# Fitting a nanobody to a diguanylate cyclase

How does one binder hold a surface that is partly oily, partly charged and partly exposed backbone? Nonpolar side chains need cover, while polar groups that lose their water need new partners. That was the problem posed by this site on a diguanylate cyclase from *Novimethylophilus kurashikiensis*. Every structure and every verdict on binding here came from computation, not experiment.

The target sequence: MLQEDAANGRARELWAWDNSAMATIDIKQQHTLGREAAKQSAEKIAQKLKRELNADYRWQGETLKFDCPGAQGGIEVGEHEVRVAVDLSFLLRPMKGRIEREIHEYLAECLG

The starting nanobody: QVQLVESGGGLVQAGGSLRLSCAASGSSIIFLVMGWYRQAPGKERELVAAIYPLGLTIYADSVKGRFTISRDNAKNTVYLQMNSLKPEDTAVYYCNFQTVARRGGREEEYSYWGKGTPVTVSS

This is the structural model for those sequences.
């Protein structure tokens, strides 16, 4: 017999993340690609997040915002740098180190 | 509605092995935090092992090196391989999953439990 769903004591608003907030993960990487090529790289990162974490994403100005169950954040694309910020729910915080490594690896690959 | 069906428990001598299974239906386990908990008589339920999206695993210190959590996404099933069993591993073992659901522009965390499968380790 399965227990019924229990309402949790923690809730977060969808698409509430903004780029000025403190985040669980906050990584900056310099690049020389120019903004348009860097935006293409950000889209590739977003497609991976969609596959692996069931994320949705959308552009808001020069920031690619993403939102999935338990995680939200953005990829700010500048002419000379990219910032990737992710806020993780308590449920997903143990994944912080794994996600940080993947972000570093992808940024090195896509922006190098 | 998600359902969890546990199996594989039983009586085993110390030093032996068991494999517990937890088949899930009604939702894919790929995006869930799946876990095994146990509760001995008179004790609080404790985490034994959990497996996260992207394959991260965590274990209670008391079972590290002896137990392995894994999942088979095609069968929508999570396993707990228990080796080198000790009498103190005697407990009812529960499968659990945790997820986030979206309602009215908000996310909420949910937890679901199986009925449990008893494991007895005799000396």
């Amino acid at each position: 017999m399965l227990q019924e769903d229990a309402a949790n004591g923690r809730a977060r608003e969808l698409w509430a993340w903004d780029n000025s907030a403190m985040a669980t993960i906050d990584i900056k990487q310099q690049h020389t690609l120019g903004r348009e090529a860097a935006k293409q790289s950000a889209e590739k990162i977003a497609q991976k997040l969609k596959r692996e974490l069931n994320a949705d994403y959308r552009w808001q100005g020069e920031t690619l915002k993403f939102d999935c169950p338990g995680a939200q954040g953005g990829i700010e694309v500048g002419e000379h740098e990219v910032r990737v910020a992710v806020d993780l729910s308590f449920l997903l915080r143990p994944m912080k180190g794994r996600i940080e490594r993947e972000i570093h690896e992808y940024l090195a690959e896509c922006l190098g | 509605q998600v359902q969890l069906v546990e199996s594989g428990g039983g009586l085993v001598q110390a030093g032996g092995s068991l494999r517990l299974s937890c088949a899930a239906s009604g939702s894919s386990i790929i995006f869930l935090v799946m876990g095994w908990y146990r509760q001995a008589p008179g004790k609080e339920r404790e985490l034994v092992a959990a497996i996260y999206p992207l394959g991260l695993t965590i274990y209670a210190d008391s079972v590290k090196g002896r137990f392995t959590i894994s999942r088979d996404n095609a069968k929508n099933t999570v396993y707990l391989q228990m080796n080198s069993l000790k009498p103190e591993d005697t407990a009812v073992y529960y499968c659990n999953f945790q997820t986030v659901a979206r309602r009215g522009g908000r996310e909420e965390e949910y937890s679901y439990w199986g009925k449990g499968t008893p494991v007895t380790v005799s000396s």

Numbering runs sequentially along each chain, not by an antibody scheme. In the starting model, the binder's CDR2 loop lay against the target's helical P94 and M95, while CDR3 followed the strand carrying target R12 and reached target D67 and P69. Each mutant was made from the best design so far, which I'll call the working design.

## The CDR2 flank and the CDR3 strand

Let's begin with I to K at position 58, where the binder's isoleucine had no lasting contact with the target. In the prediction, the edit seemed to enhance affinity, and it entered the working design. The lysine only grazed target P94. Elsewhere, binder E107 lost its close approach to the like-charged target D67, which may have helped, though packing against target M1 and L2 was lost too.

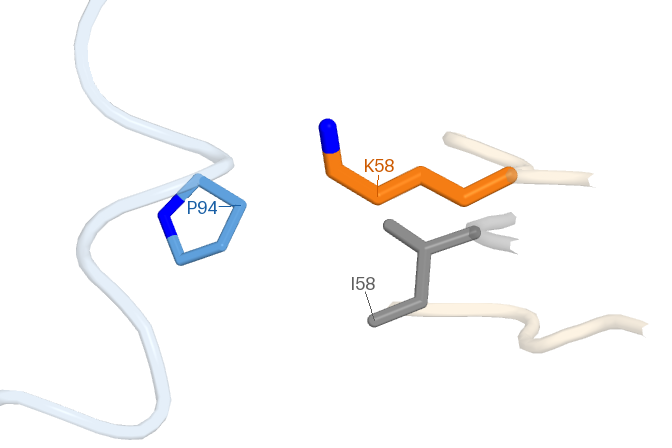
I to K at position 58 beside target P94, with the old side chain gray, the new one orange and the target blue. Only one of the repeated predictions is pictured each time, with dashes for its possible hydrogen bonds; the text follows the consensus of the predictions, so the two can differ.

Next came S to D at position 111, a CDR3 serine with no settled partner on the target. Predicted binding went sharply down, and the edit was dropped. The mutant could not be placed reliably, so no contacts explain why aspartate fared poorly in this background.

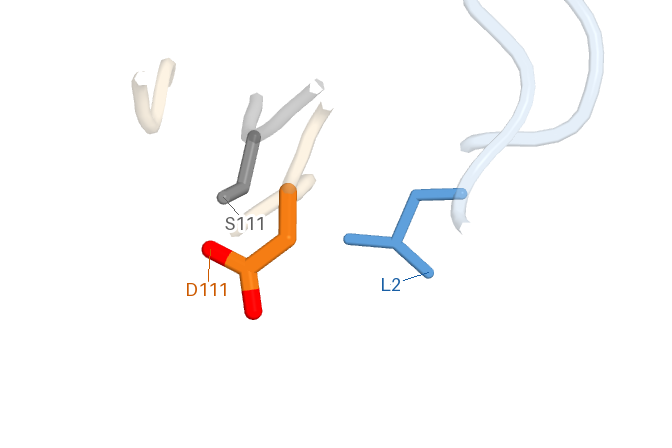
S to D at position 111, laid onto the earlier pose, with target L2.

Nearby, E to S at position 108 shortened a side chain that rested against target G9. This was computed to be strongly unfavorable for binding. No dependable complex emerged; perhaps the glutamate supported the loop more than its modest contact suggested.

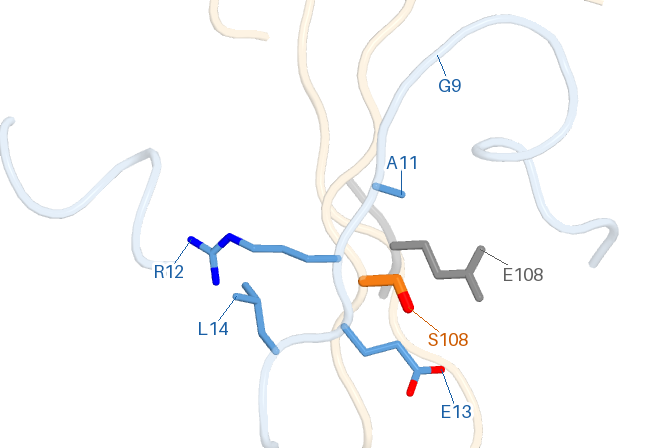
E to S at position 108, with target G9, A11, R12, E13 and L14.

What about E to L at position 108, replacing that same neighbor of target G9 with a nonpolar residue? With leucine in place, modelled binding was weaker than for the working design. The leucine met target A11 and E13, but the binder shifted and its Y110 lost target A7. Bulk may have replaced part of what glutamate supplied, but glutamate stayed.

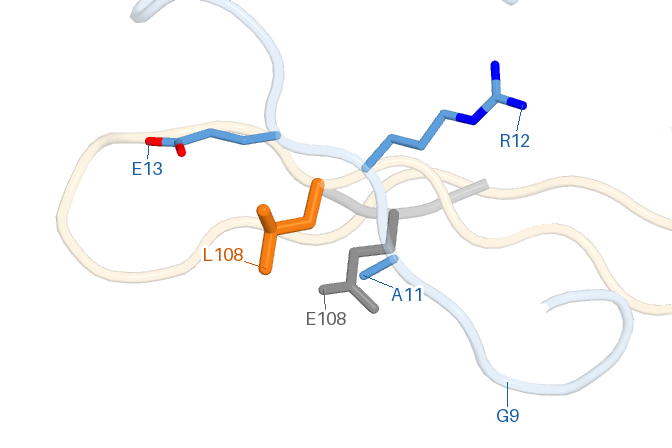
E to L at position 108, with target G9, A11, R12 and E13.

## The nonpolar patch

One mutant combined P to E at position 53 with L to V at position 54. The proline had touched target L92 and M95; the leucine had touched target E52 and M95, with its backbone hydrogen-bonded to target R98. The pair seemed to diminish predicted affinity greatly, leaving no trustworthy binding geometry. A charge beside nonpolar residues could have been costly, as could the shorter valine, but the effects weren't separated.

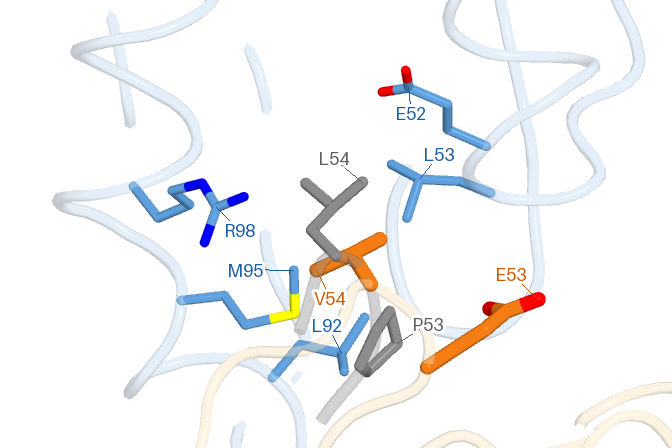
P to E at position 53 and L to V at position 54, laid onto the earlier pose, with target E52, L53, L92, M95 and R98.

Another changed that same leucine, L to Y at position 54, along with V to T at position 100, whose valine sat against target P69, G70 and L91. When both were made, computed binding fell steeply, and the model found no convincing placement. Each edit brought a hydroxyl toward largely nonpolar surface, and tyrosine added bulk, so either might have been responsible.

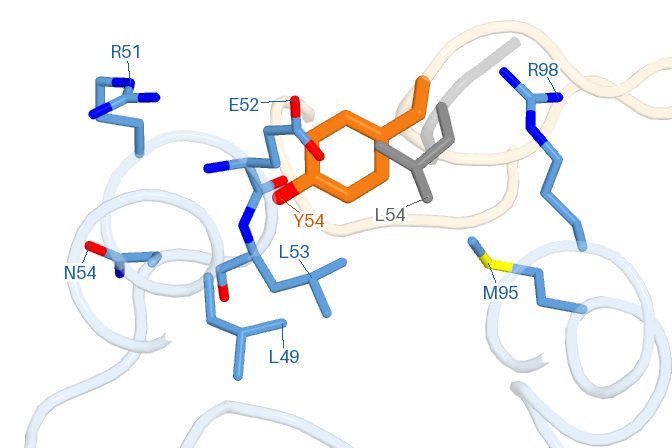
L to Y at position 54, laid onto the earlier pose, with target residues including E52, L53, M95 and R98.

Then V to W at position 100 was tried alone, at the same contact with target P69, G70 and L91. It was predicted to be highly unfavorable for binding. The pose became uncertain, plausibly because an indole ring was too large for the space valine filled. None of these patch edits was kept.

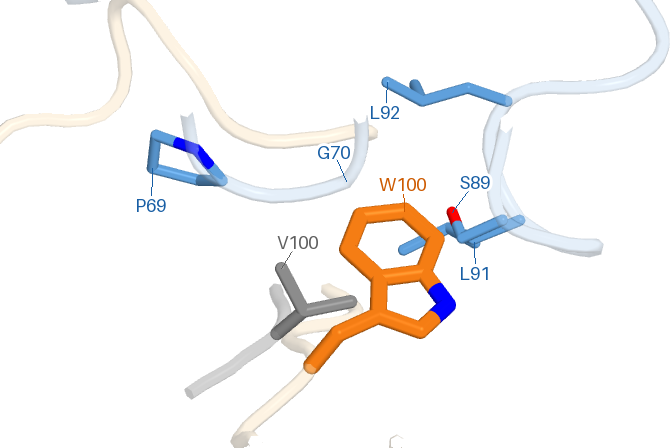
V to W at position 100, laid onto the earlier pose, with target P69, G70, S89, L91 and L92.

## CDR1 and the tyrosines of CDR2 and CDR3

In CDR1, S to T at position 28 added a methyl group to a residue that made no regular contact with the target. With it in place, predicted binding was stronger than for the working design, so it was carried forward. Threonine made no regular contact either, and the interface offered no direct explanation.

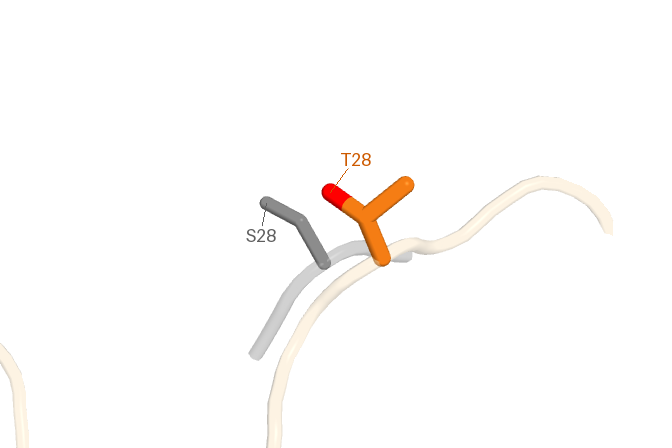
S to T at position 28, with no target residue near enough to draw.

Y to N at position 112 removed a CDR3 ring that only brushed target L2 and Q3. This seemed to diminish affinity in the model, and tyrosine was retained. Asparagine found no stable partner, the binder moved, and its L32 came away from target P69, L91 and L92. The ring may have helped orient the binder.

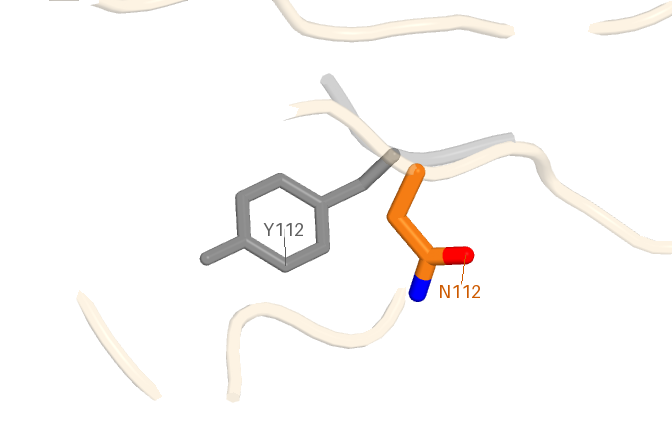
Y to N at position 112, with the old binder laid onto the new pose and no target residue in drawing range.

In CDR2, Y to W at position 52 came with L to F at position 54. The tyrosine had covered target P94 and M95, while the leucine now touched target L53 and M95 and kept its backbone bond to target R98. With both edits, expected binding dropped a long way, and they were discarded. No reliable pose was found. Both replacements were hydrophobic but larger, so crowding is a reasonable guess.

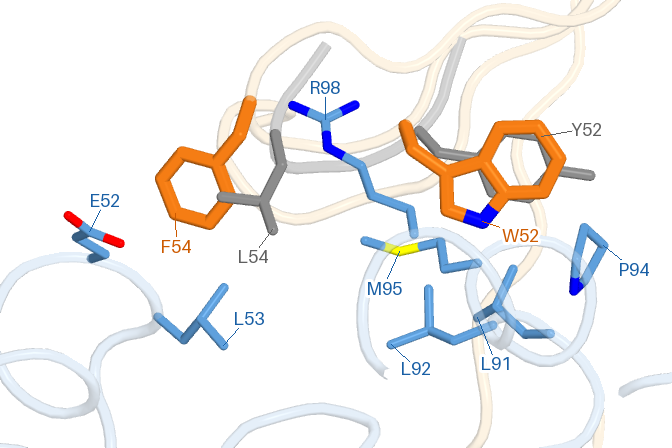
Y to W at position 52 and L to F at position 54, laid onto the earlier pose, with target residues including L53, P94, M95 and R98.

Back in CDR1, I to S at position 30 replaced an isoleucine that had no persistent target contact. The edit was computed to be very unfavorable here and was set aside. Serine also stayed off the target, but the pose changed: binder F31 picked up target E52, L53 and N54, while binder L32 lost target P69, L91 and L92. In this background, the edit apparently repositioned the loop at a cost.

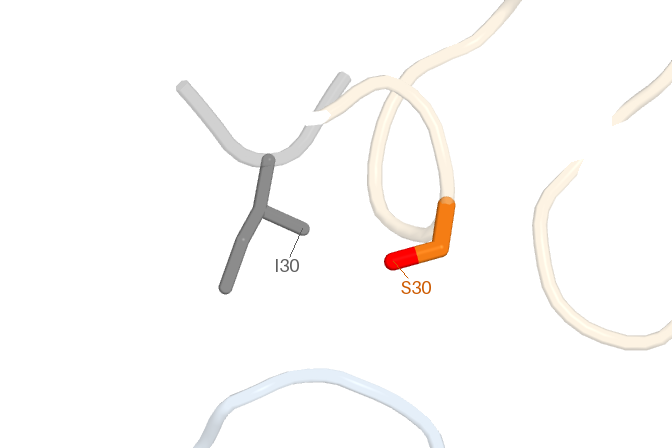
I to S at position 30, with the old binder laid onto the new pose and no target residue close enough to show.

## Across the loops and their edges

M to K at position 34 was paired with S to D at position 111. The methionine had no steady hold on the target, and the serine by now lightly touched target E4 and N8. With the pair in place, modelled binding was far weaker than for the working design, which stood unchanged. There was no credible complex to inspect. Position 34 usually points into a nanobody's core, where lysine would be costly, but it wasn't tested alone.

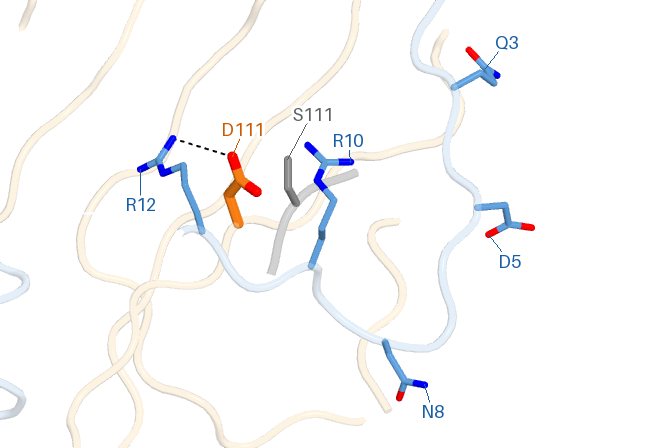
S to D at position 111, with target Q3, D5, N8, R10 and R12.

Now consider V to I at position 33, G to D at position 55 and S to D at position 111. The valine had leaned on target L91, the glycine had skimmed target R98, and the serine had skimmed target E4 and N8. Together the edits seemed to enhance predicted affinity, and all three were kept.

Binder I33 still met target L91, binder D55 had no lasting contact, and binder D111 formed a backbone-to-backbone hydrogen bond with target A6. The backbone of binder T57 bonded to target R98, and binder R102 gained target P69. Against that, binder L32 and Y52 lost some packing, and binder E107 again approached target D67. The new backbone bonds may have outweighed those costs. No single edit can take the credit, and the aspartate at 111 apparently depended on its context.

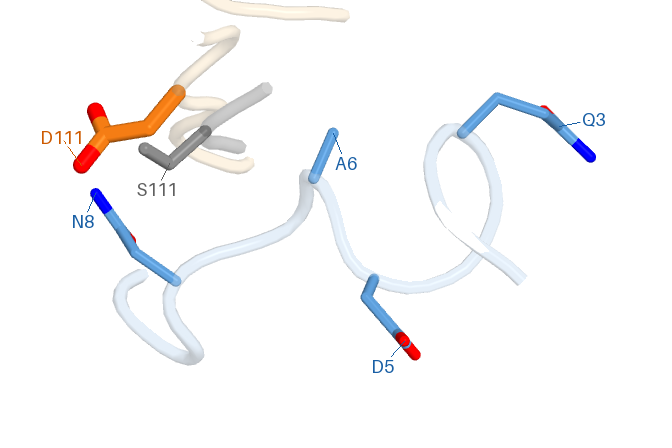
S to D at position 111, with target Q3, D5, A6 and N8.

I to S at position 30 then returned alongside T to E at position 57. The isoleucine still lacked a target partner, while the threonine had that backbone bond to target R98. When both were made, computed binding went up, and this became the working design. Neither new residue held the target, but binder Y52 regained target P94, and binder P53 and L54 settled against target M95. Better seating of CDR2 probably mattered, though we can't assign it to either edit.

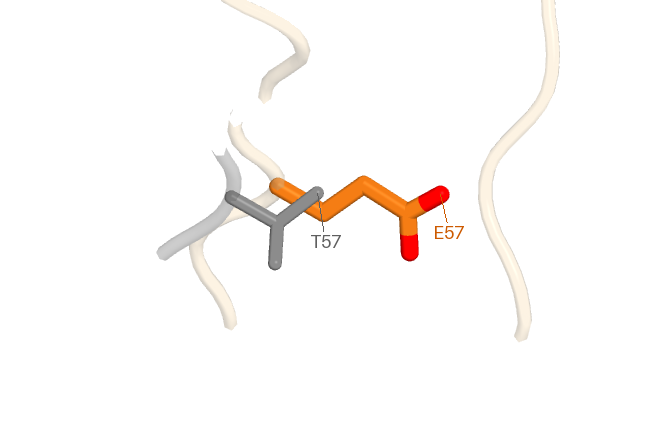
T to E at position 57, with no target residue near enough to draw.

Another mutant carried Q to E at position 98, G to S at position 105 and D to S at position 111. The glutamine had just reached target L91; the glycine and aspartate had bonded, backbone to backbone, with target L14 and A6 respectively. The combination was predicted to be strongly unfavorable and was not kept.

The binder shifted. Its E98 and V100 lay against target L91, but its S105 only grazed target W17, and its S111 only grazed target N8, G9 and R10. Both backbone bonds vanished, as did CDR2 contacts with target P94, M95 and R98. Those losses, and a charge against leucine, could all have contributed.

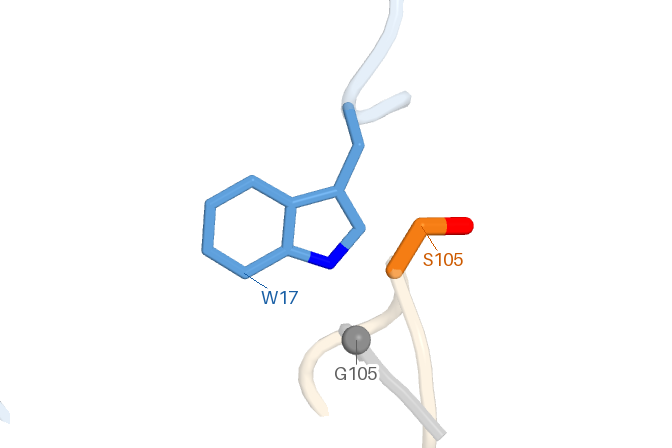
G to S at position 105, with the old binder laid onto the new pose, beside target W17.

T to S at position 28 and K to I at position 58 restored two starting residues. The threonine had no consistent target contact, but the lysine now rested on target P94 and hydrogen-bonded to its backbone. With these reversions, predicted binding was far weaker than for the working design. Serine stayed off the target, isoleucine scarcely reached target P94, and the pose moved, breaking the backbone bond between binder E109 and target N8. Losing lysine's hydrogen bond may have been part of the cost, though each original edit had helped separately.

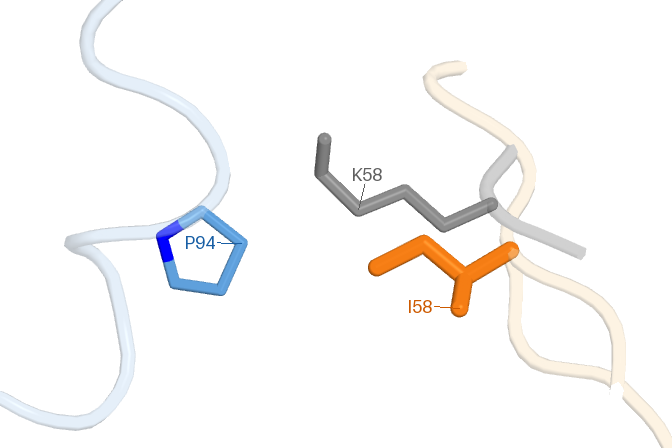
K to I at position 58, beside target P94.

## The whole interface

The best design overall was the mutant that added S30 and E57 to the binder's K58, T28, I33, D55 and D111. It was predicted to bind far better than the start, with a confidently modelled interface.

Its sequence: QVQLVESGGGLVQAGGSLRLSCAASGSTISFLIMGWYRQAPGKERELVAAIYPLDLEKYADSVKGRFTISRDNAKNTVYLQMNSLKPEDTAVYYCNFQTVARRGGREEEYDYWGKGTPVTVSS

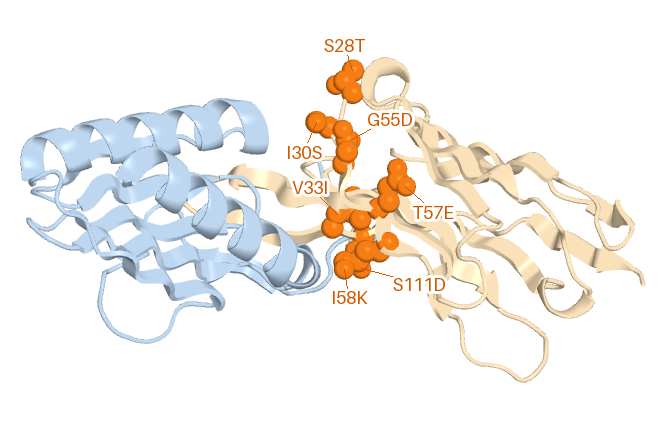
The final complex, with the target pale blue, the binder pale orange and side chains that differ from the start as orange spheres.

So what did this target want? Along its strand and N-terminal segment, the predictions favored backbone pairing: binder G105, E107, E109 and D111 bonded to the target's main chain between A6 and L14. Complementary charges accompanied this, with binder R102 bridging to target D67 and binder E107 to target R12, although neither binder residue was edited.

On the nonpolar patch, they favored closely fitted hydrophobic side chains: binder L32 and V100 on target P69, binder I33 on target L91, and binder Y52, P53, L54 and L56 around target M95. At the rim, they favored a lysine at binder position 58, long enough to hydrogen-bond to the backbone of target P94.

They disfavored tryptophan at binder position 100, every combination that replaced binder L54, and the tested replacements of binder E108 and Y112. Binder S30 and D111 appeared in both predicted gains and predicted losses, so such edits are best judged within the sequence that will carry them.